Student: What surface does this minibinder cover on its target, a DUF3168 domain-containing protein from an unclassified Mesorhizobium?

Tutor: A patch of beta strands and their neighboring loops. The structures are models, and computation rather than measurement decides whether a change strengthens, weakens or maintains binding.

Student: Here is the target: MSAALDLQDLILNTLTADAALMTMINGVWDQPPVAATSFADPKAAYISFGPHDYAEDDDEGIVSGIHTFQLDVWSRTVGFPASKQIGDRVKAILHEANLSVSTENALVEIRVPSVRYMRDPDGTTSRGIIKVTALIEEP

And here is the starting binder: GIDPAYWKKVFLETVKNGGTANEFFEEFEKWYRKHFPHHHHSRLEIKKVLYRLLRKIGLVKKFQKLKQ

Co-folded model of the target and the binder:
Amino acid sequence: MSAALDLQDLILNTLTADAALMTMINGVWDQPPVAATSFADPKAAYISFGPHDYAEDDDEGIVSGIHTFQLDVWSRTVGFPASKQIGDRVKAILHEANLSVSTENALVEIRVPSVRYMRDPDGTTSRGIIKVTALIEEP
Amino acid sequence: GIDPAYWKKVFLETVKNGGTANEFFEEFEKWYRKHFPHHHHSRLEIKKVLYRLLRKIGLVKKFQKLKQ
């Protein structure tokens, strides 16, 4: 199983299993459907997967790599910084969490080194950019 | 070097006694720093060494289950 696919599946399952997070967002999406991105959606907030980078971190006899990937928080709620609450919860779930993949790959460590928040130019959509790093040891 | 049979025994004792994955790693890290004092390895680098050892002795999946 691909380490990148294992990692994406782990993140999806871990985030969607969190009740507190799921009260604030409508889902975690690779490709959000149009309905999920609508102001008419009751929560009007979601997370999507962004860019994913891989860098070899091999030592002689040890196969490992650092995966750096981005999670995008989108919120269209007005008058409250919901994207910051969502981002804070995602960091609390993932940063230094004792998580495991179920394949022959091994998740050595996962971290959230940075989160950025911004608004769209029209001021109606707020965005959180969550950087995640994971070290995967492979067979 | 690192003795695989010894660390397999330590792992099995940890499980038998209800220890956690973090407790096992901390024991390995303490031992590693004592026996390789000139290696100024970070905690993460020592964790990489542990995972390779666990894979060599067939305990990666058991260790992952202990994390849960």

Each mutant is compared with the parent, the best binder so far. What do Lys48→His and Arg55→Asp do in the binder's helix 3?

Tutor: The starting binder has no reliable pose, so neither old residue has known partners. Computed binding goes down. Losing positive charge might matter, but the mutant's placement is also uncertain, so that is speculation.

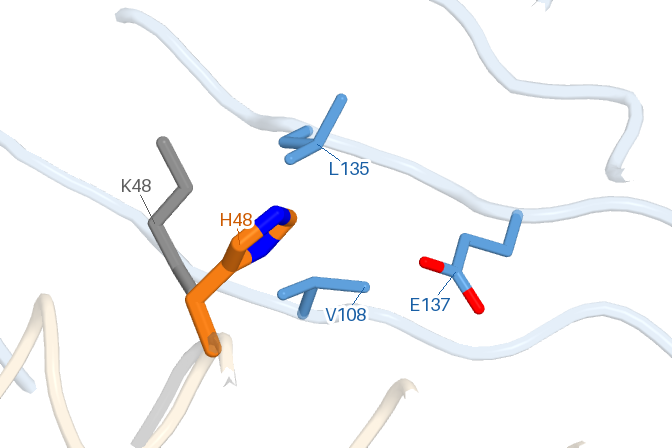
Lys48→His near target Val108, Leu135 and Glu137, with the old binder laid onto the new pose, the old side chain gray, the new orange and target residues blue. These views use one predicted model apiece and draw its polar contacts as dashes; the description keeps to bonds found in a majority of the models.

Student: What about Lys67→Arg, in helix 4?

Tutor: Lys67 likewise has no assignable contacts. Predicted affinity is about unchanged, and the pose is still unresolved. The starting binder remains the parent.

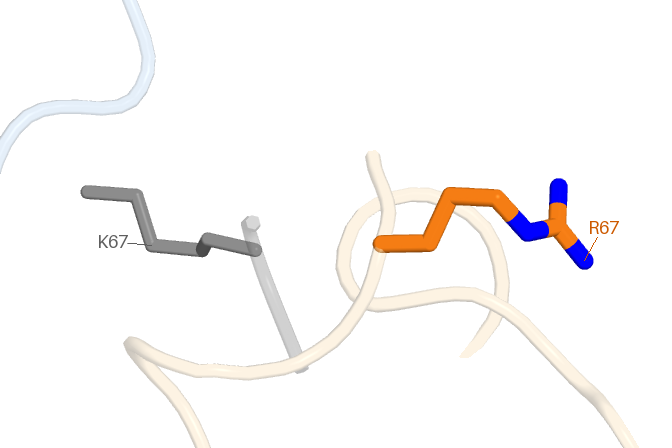
Lys67→Arg, with the old binder laid onto the new pose and no target residue near enough to draw.

Student: And Gln64→Glu together with Lys67→Arg?

Tutor: Neither old residue has dependable partners. The pair is expected to enhance affinity greatly, and becomes the parent. A credible pose appears, with Glu64 resting against target Ser100 and Ala106 and hydrogen-bonding to the Leu107 backbone. Arg67 lies against target Asn98, bonds to it through its own backbone, and bonds to the Leu99 and Leu107 backbones. Arginine alone made no difference, so Glu64 seems necessary, perhaps in cooperation with it.

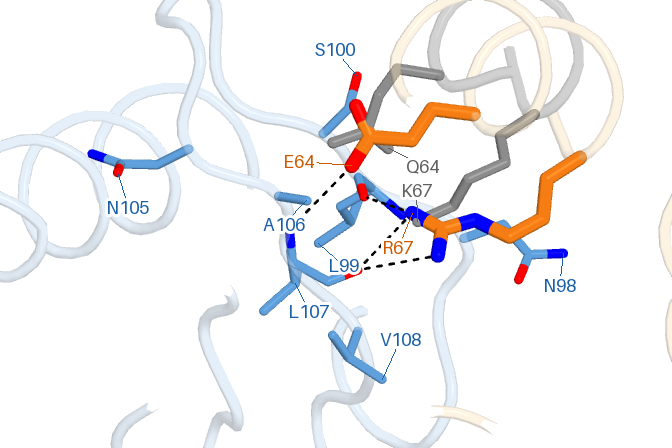
Gln64→Glu and Lys67→Arg beside target Asn98, Leu99, Ser100, Ala106 and Leu107.

Student: What happens with Tyr51→Phe and Arg52→Trp?

Tutor: Tyr51 sits against target Ala106, Val108 and Glu137. Arg52 touches target Ile62, forms a salt bridge with Glu137 and hydrogen-bonds to the Glu138 backbone. Computed binding holds roughly steady, so the parent stays. Phe51 keeps tyrosine's partners, Trp52 keeps only Ile62, and binder Arg67 gains a bond to the target's Val108 backbone. Gains and losses may cancel.

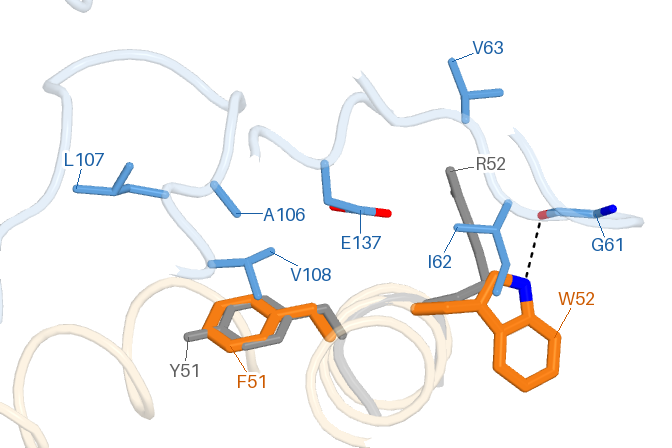
Tyr51→Phe and Arg52→Trp with target Ile62, Ala106, Val108 and Glu137.

Student: How about Tyr51→Ala with Arg55→Ala?

Tutor: Beside the Tyr51 contacts, Arg55 lies along target Glu137, Glu138 and Pro139, pairing with Glu137's charge and bonding to the Glu104 backbone. Predicted affinity falls sharply, and no reliable pose remains. Alanine probably cannot fill the space or replace the charge, though the blame cannot be apportioned.

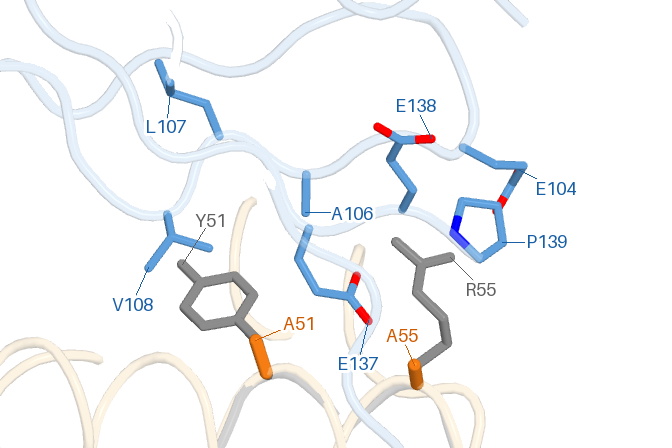
Tyr51→Ala and Arg55→Ala laid onto the parent's pose, near target Glu104, Val108, Glu137 and Pro139.

Student: And Leu44→Arg with Arg67→Thr?

Tutor: Leu44, in helix 3, contacts target Glu109 and Leu135, while Arg67 holds the stretch around Asn98 and Leu107. The predicted effect is negative. Arg44 gains a salt bridge to target Asp57 and touches Ile66 and Leu135, but Thr67 makes no lasting contact. Binder Lys47 also loses its salt bridge to target Glu109, and Glu64 its Leu107 bond. The new charge pair apparently cannot compensate.

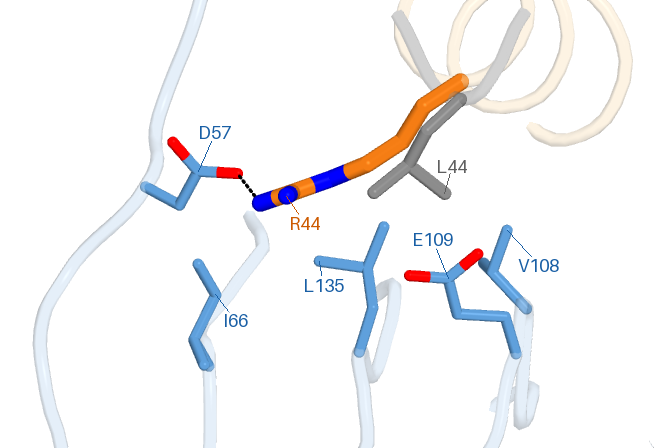
Leu44→Arg among target Asp57, Ile66, Glu109 and Leu135.

Student: What of Arg52→Tyr with Arg67→Lys?

Tutor: Arg52 pairs with target Glu137, and Arg67 bonds to the Leu99 and Leu107 backbones. This mutant is predicted to destabilize the complex severely, and its pose is uncertain. Lysine keeps the charge but lacks arginine's broad array of hydrogen-bond donors, which may matter, although Tyr52 could also be responsible.

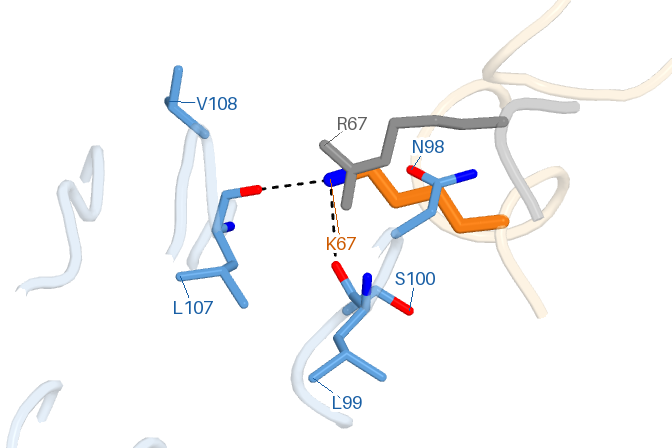
Arg67→Lys near target Asn98, Leu99 and Leu107.

Student: Suppose we take Tyr51→Ser and Arg67→Gln?

Tutor: These replace the ring over target Val108 and the arginine beside Asn98. Computed binding goes far down, with no trustworthy placement. Serine is probably too small to cover that patch, and glutamine is shorter than arginine and uncharged. Either could be the cause.

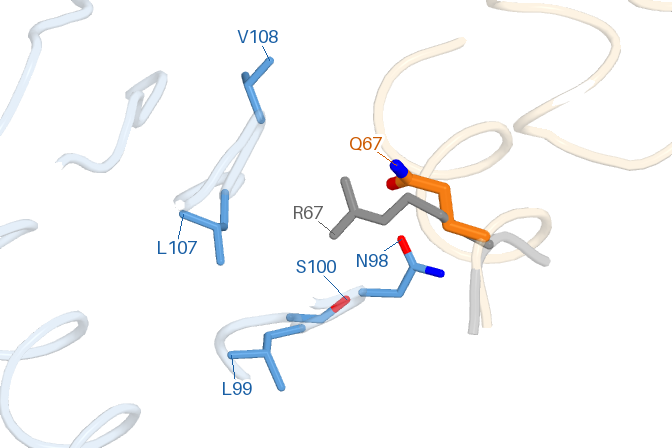
Arg67→Gln near target Asn98, Leu99 and Leu107.

Student: What about Val60→Phe and Glu64→Val, both in helix 4?

Tutor: Val60 only grazes target Ala106, while Glu64 contacts Ser100, Ala106 and the Leu107 backbone. The pair is expected to reduce affinity greatly. The pose becomes unreliable, perhaps because valine's side chain cannot hydrogen-bond, or because phenylalanine crowds the interface.

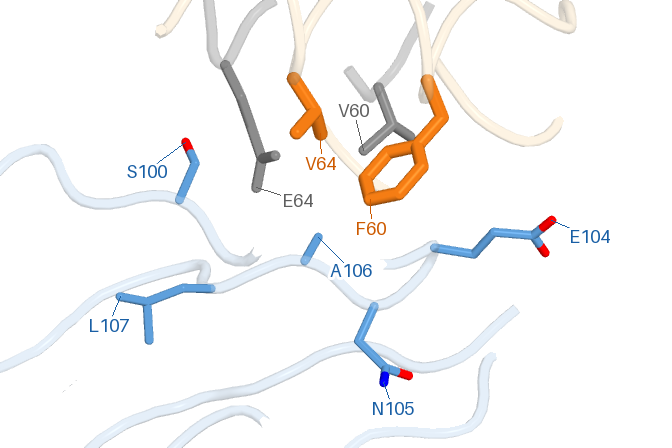
Val60→Phe and Glu64→Val beside target Ser100, Ala106 and Leu107.

Student: And Leu44→Phe with Glu64→His?

Tutor: Leu44 leans on target Glu109 and Leu135, and Glu64 bonds to Leu107. The predicted effect is strongly negative, again without a dependable pose. Rigid rings may fit poorly where these more flexible side chains sit, but neither substitution is isolated.

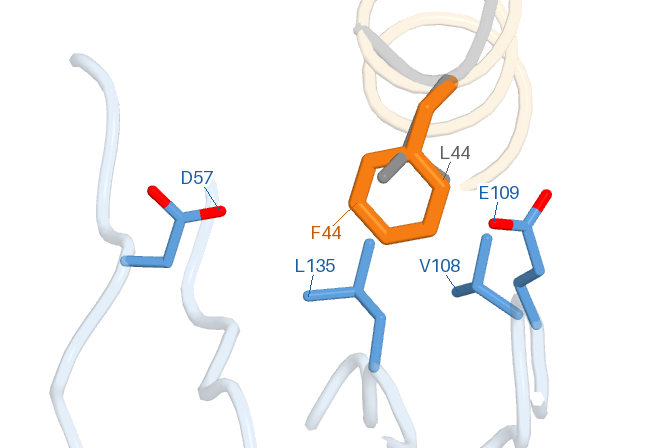
Leu44→Phe laid onto the parent's pose, near target Asp57, Glu109 and Leu135.

Student: What do Glu45→His and Arg52→Trp give?

Tutor: Glu45, in helix 3, has no persistent partner, and Arg52 contacts target Ile62, Glu137 and Glu138. Predicted affinity rises, and this becomes the parent. Trp52 lies against target Ile62 and hydrogen-bonds to the Gly61 backbone, His45 brushes target Asp59, and binder Lys48 gains contact with target Ser64, though helix 4 loses some contacts. Tryptophan offers both a greasy face and a donor, and removing Glu45 may ease repulsion from Asp59. Either could help.

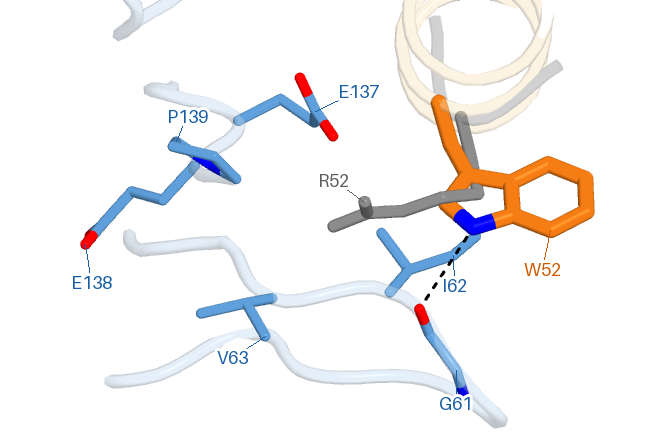
Arg52→Trp with target Gly61, Ile62 and Glu137.

Student: How does Tyr51→Arg fare?

Tutor: Tyr51 still covers target Ala106, Val108 and Glu137. Computed binding goes down steeply, and the pose is no longer credible. Despite the nearby glutamate, this largely nonpolar patch seems to favor a ring over a positive charge.

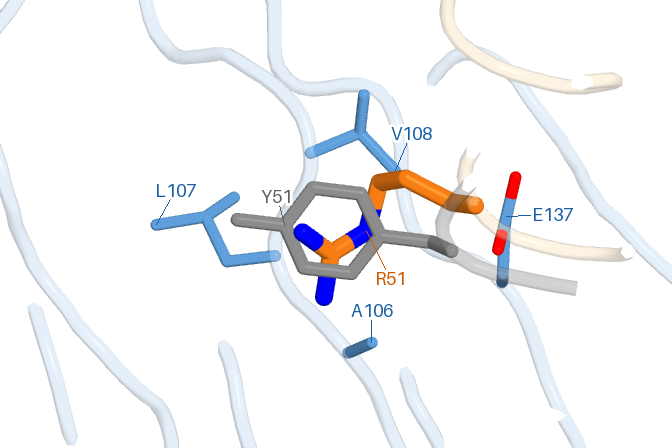
Tyr51→Arg beside target Ala106, Val108 and Glu137.

Student: And Tyr51→Phe alone?

Tutor: It takes the hydroxyl off that same ring. This is predicted to stabilize the complex, and is carried forward. Phe51 keeps the same partners, and binder Arg67 adds a bond to the target's Val108 backbone. The hydroxyl has no evident hydrogen bond, so removing it may spare the cost of burying a polar group. Its earlier pairing with Trp52 was neutral, so the background may matter.

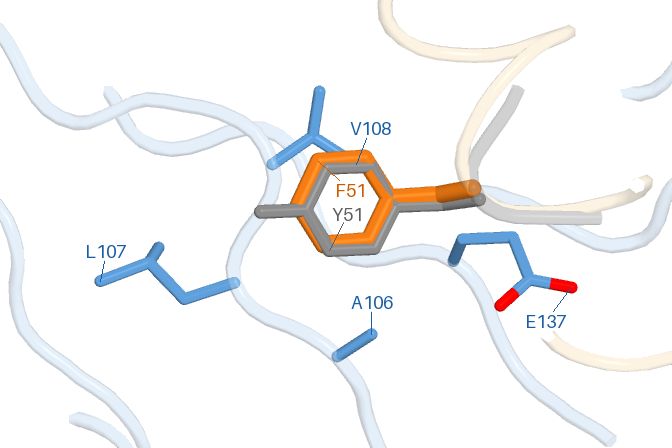
Tyr51→Phe beside target Ala106, Val108 and Glu137.

Student: What about Leu44→Val with Lys48→His?

Tutor: Leu44 contacts target Glu109 and Leu135. Lys48 forms salt bridges with target Asp57 and Asp59, bonds to the Asp57 backbone, and runs along Ile62, Ser64 and Leu135. Predicted affinity falls a long way. Val44 scarcely reaches leucine's partners, His48 keeps only Ser64 and Leu135, and Trp52 loses its Gly61 bond. Shorter side chains and the missing charge are plausible causes.

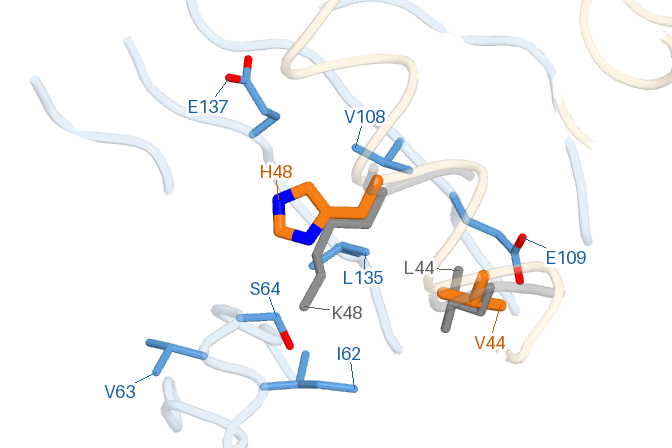
Leu44→Val and Lys48→His near target Ile62, Ser64, Glu109 and Leu135.

Student: And Lys47→Arg with Phe51→Leu?

Tutor: Lys47 rests on target Val108 and pairs with Glu109, while Phe51 spans Ala106, Val108 and Glu137. The pair is expected to reduce affinity substantially. Arg47 preserves lysine's contacts, but Leu51 touches only Val108, and Arg67 loses its Val108 bond. Leucine may cover too little, though Arg47 cannot be cleared.

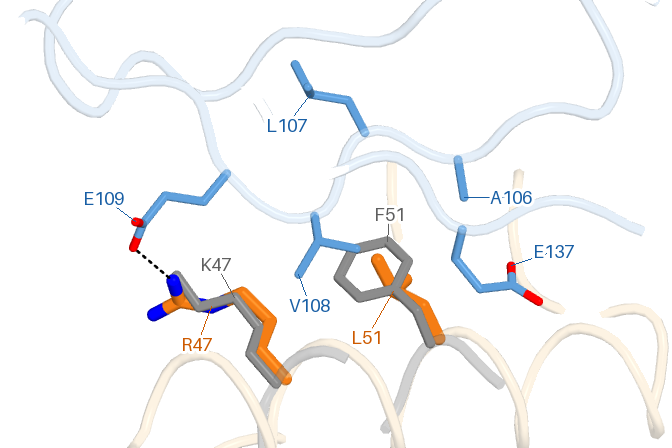
Lys47→Arg and Phe51→Leu with target Ala106, Val108, Glu109 and Glu137.

Student: What does Phe36→His do?

Tutor: Phe36 sits in a binder loop without sustained target contact. The predicted effect is essentially neutral, and the parent is kept. His36 also stays off the target, which probably explains the indifference.

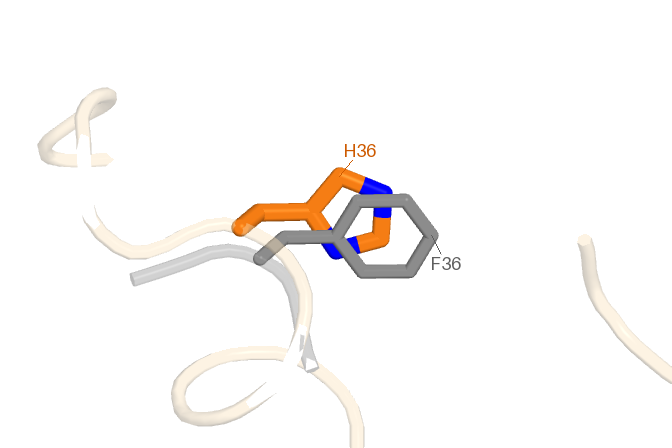
Phe36→His, with no target residue near enough to draw.

Student: How about Lys47→Arg with Val49→Ile?

Tutor: Lys47 contacts target Val108 and Glu109, and Val49 just skims Ile62. Computed binding goes down heavily. Arg47 keeps Val108 but loses the salt bridge, Ile49 remains marginal, and Phe51 slips off target Glu137, while binder His45 and Lys61 gain hydrogen bonds. Arg47 is common to this mutant and the Leu51 one, making it suspect, but the contacts do not fully explain so large a loss.

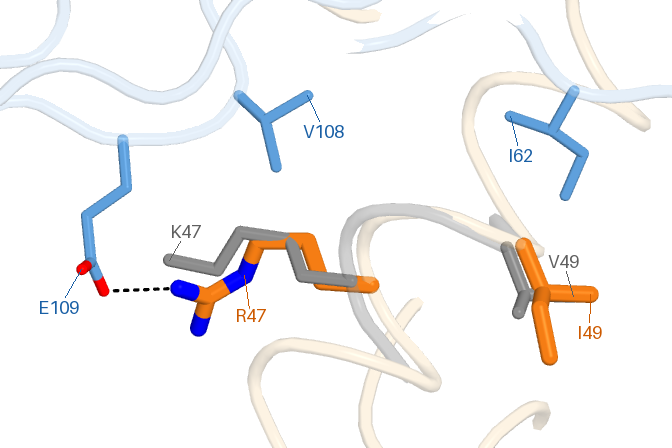
Lys47→Arg and Val49→Ile near target Ile62, Val108 and Glu109.

Student: And Arg67→Trp?

Tutor: Arg67 engages target Asn98 and the backbones of Leu99, Leu107 and Val108. The predicted effect is strongly negative. Trp67 touches and hydrogen-bonds to Asn98 but loses the other bonds, while binder Lys47 loses its Glu109 salt bridge and Phe51 its Glu137 contact. This single substitution suggests that bulk cannot replace arginine's ability to bridge backbone carbonyls.

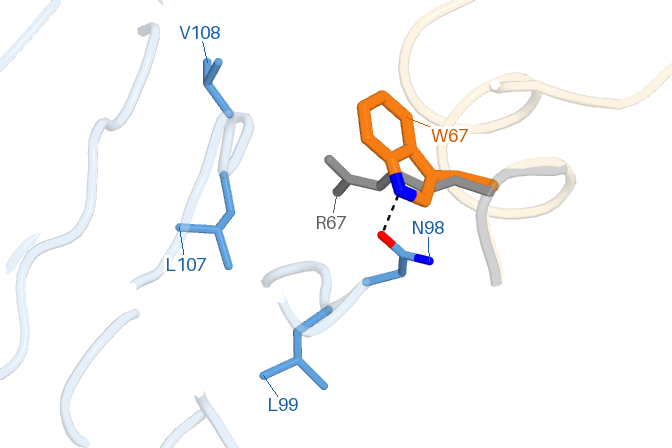
Arg67→Trp beside target Asn98, Leu99, Leu107 and Val108.

Student: What happens with Arg55→His and Lys61→Ala?

Tutor: Arg55 contacts target Glu137 and Pro139, with a salt bridge to Glu137 and bonds to the Glu104 and Glu137 backbones. Lys61, in helix 4, bonds to the target's Val101 and Thr103 backbones. Predicted affinity falls. His55 keeps much of the contact but offers Glu137 a hydrogen bond in place of the salt bridge, and Ala61 loses touch. Both losses plausibly contribute.

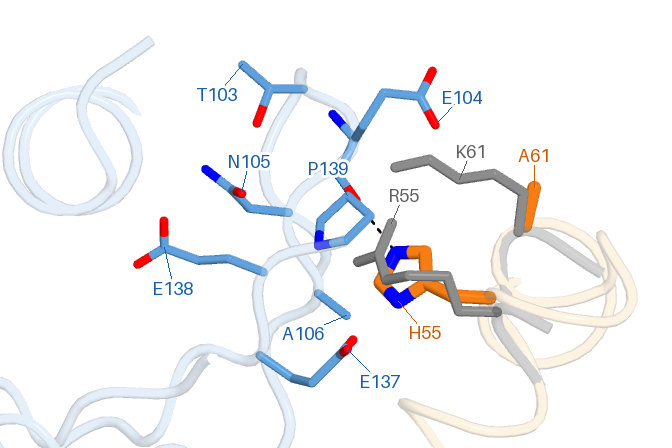
Arg55→His and Lys61→Ala near target Thr103, Glu104, Glu137 and Pro139.

Student: Which design comes out best overall?

Tutor: The one carrying Glu45→His, Tyr51→Phe, Arg52→Trp, Gln64→Glu and Lys67→Arg. Its predicted affinity is far above that of the start, and its interface is modelled with confidence.

Its sequence is: GIDPAYWKKVFLETVKNGGTANEFFEEFEKWYRKHFPHHHHSRLHIKKVLFWLLRKIGLVKKFEKLRQ

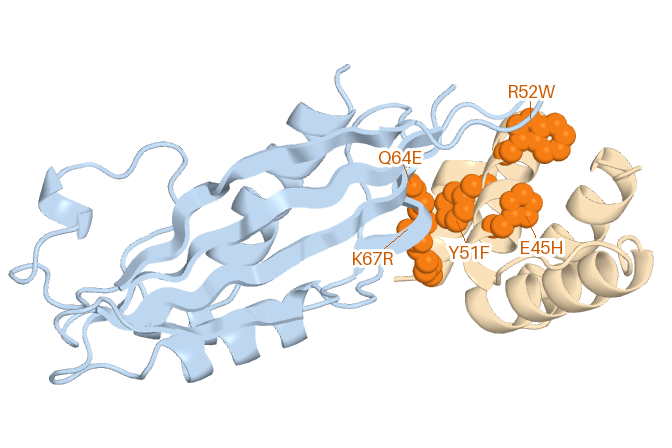
The final complex, with the target pale blue, the binder pale orange and side chains that differ from the start as orange spheres.

Student: So what does this target want from a binder?

Tutor: The predictions favor a nonpolar center on helix 3, with Phe51 over target Ala106 and Val108, Leu44 against Leu135, and Trp52 between Ile62 and the Gly61 backbone. Around it they favor long, positive side chains facing the target's acids: Lys47 at Glu109, Lys48 at Asp57 and Asp59, and Arg55 at Glu137. On helix 4 they favor Glu64 beside target Ser100, with Lys61 and especially Arg67 donating hydrogen bonds to the target's backbone.

They disfavor small, aliphatic or charged replacements for the ring at binder position 51, giving up Arg67 or Glu64, and shortening the positive side chains. Even Lys47→Arg looks risky. The evidence is clearest at positions 51 and 67, where single substitutions separate the effects, while the other preferences rest mostly on pairs.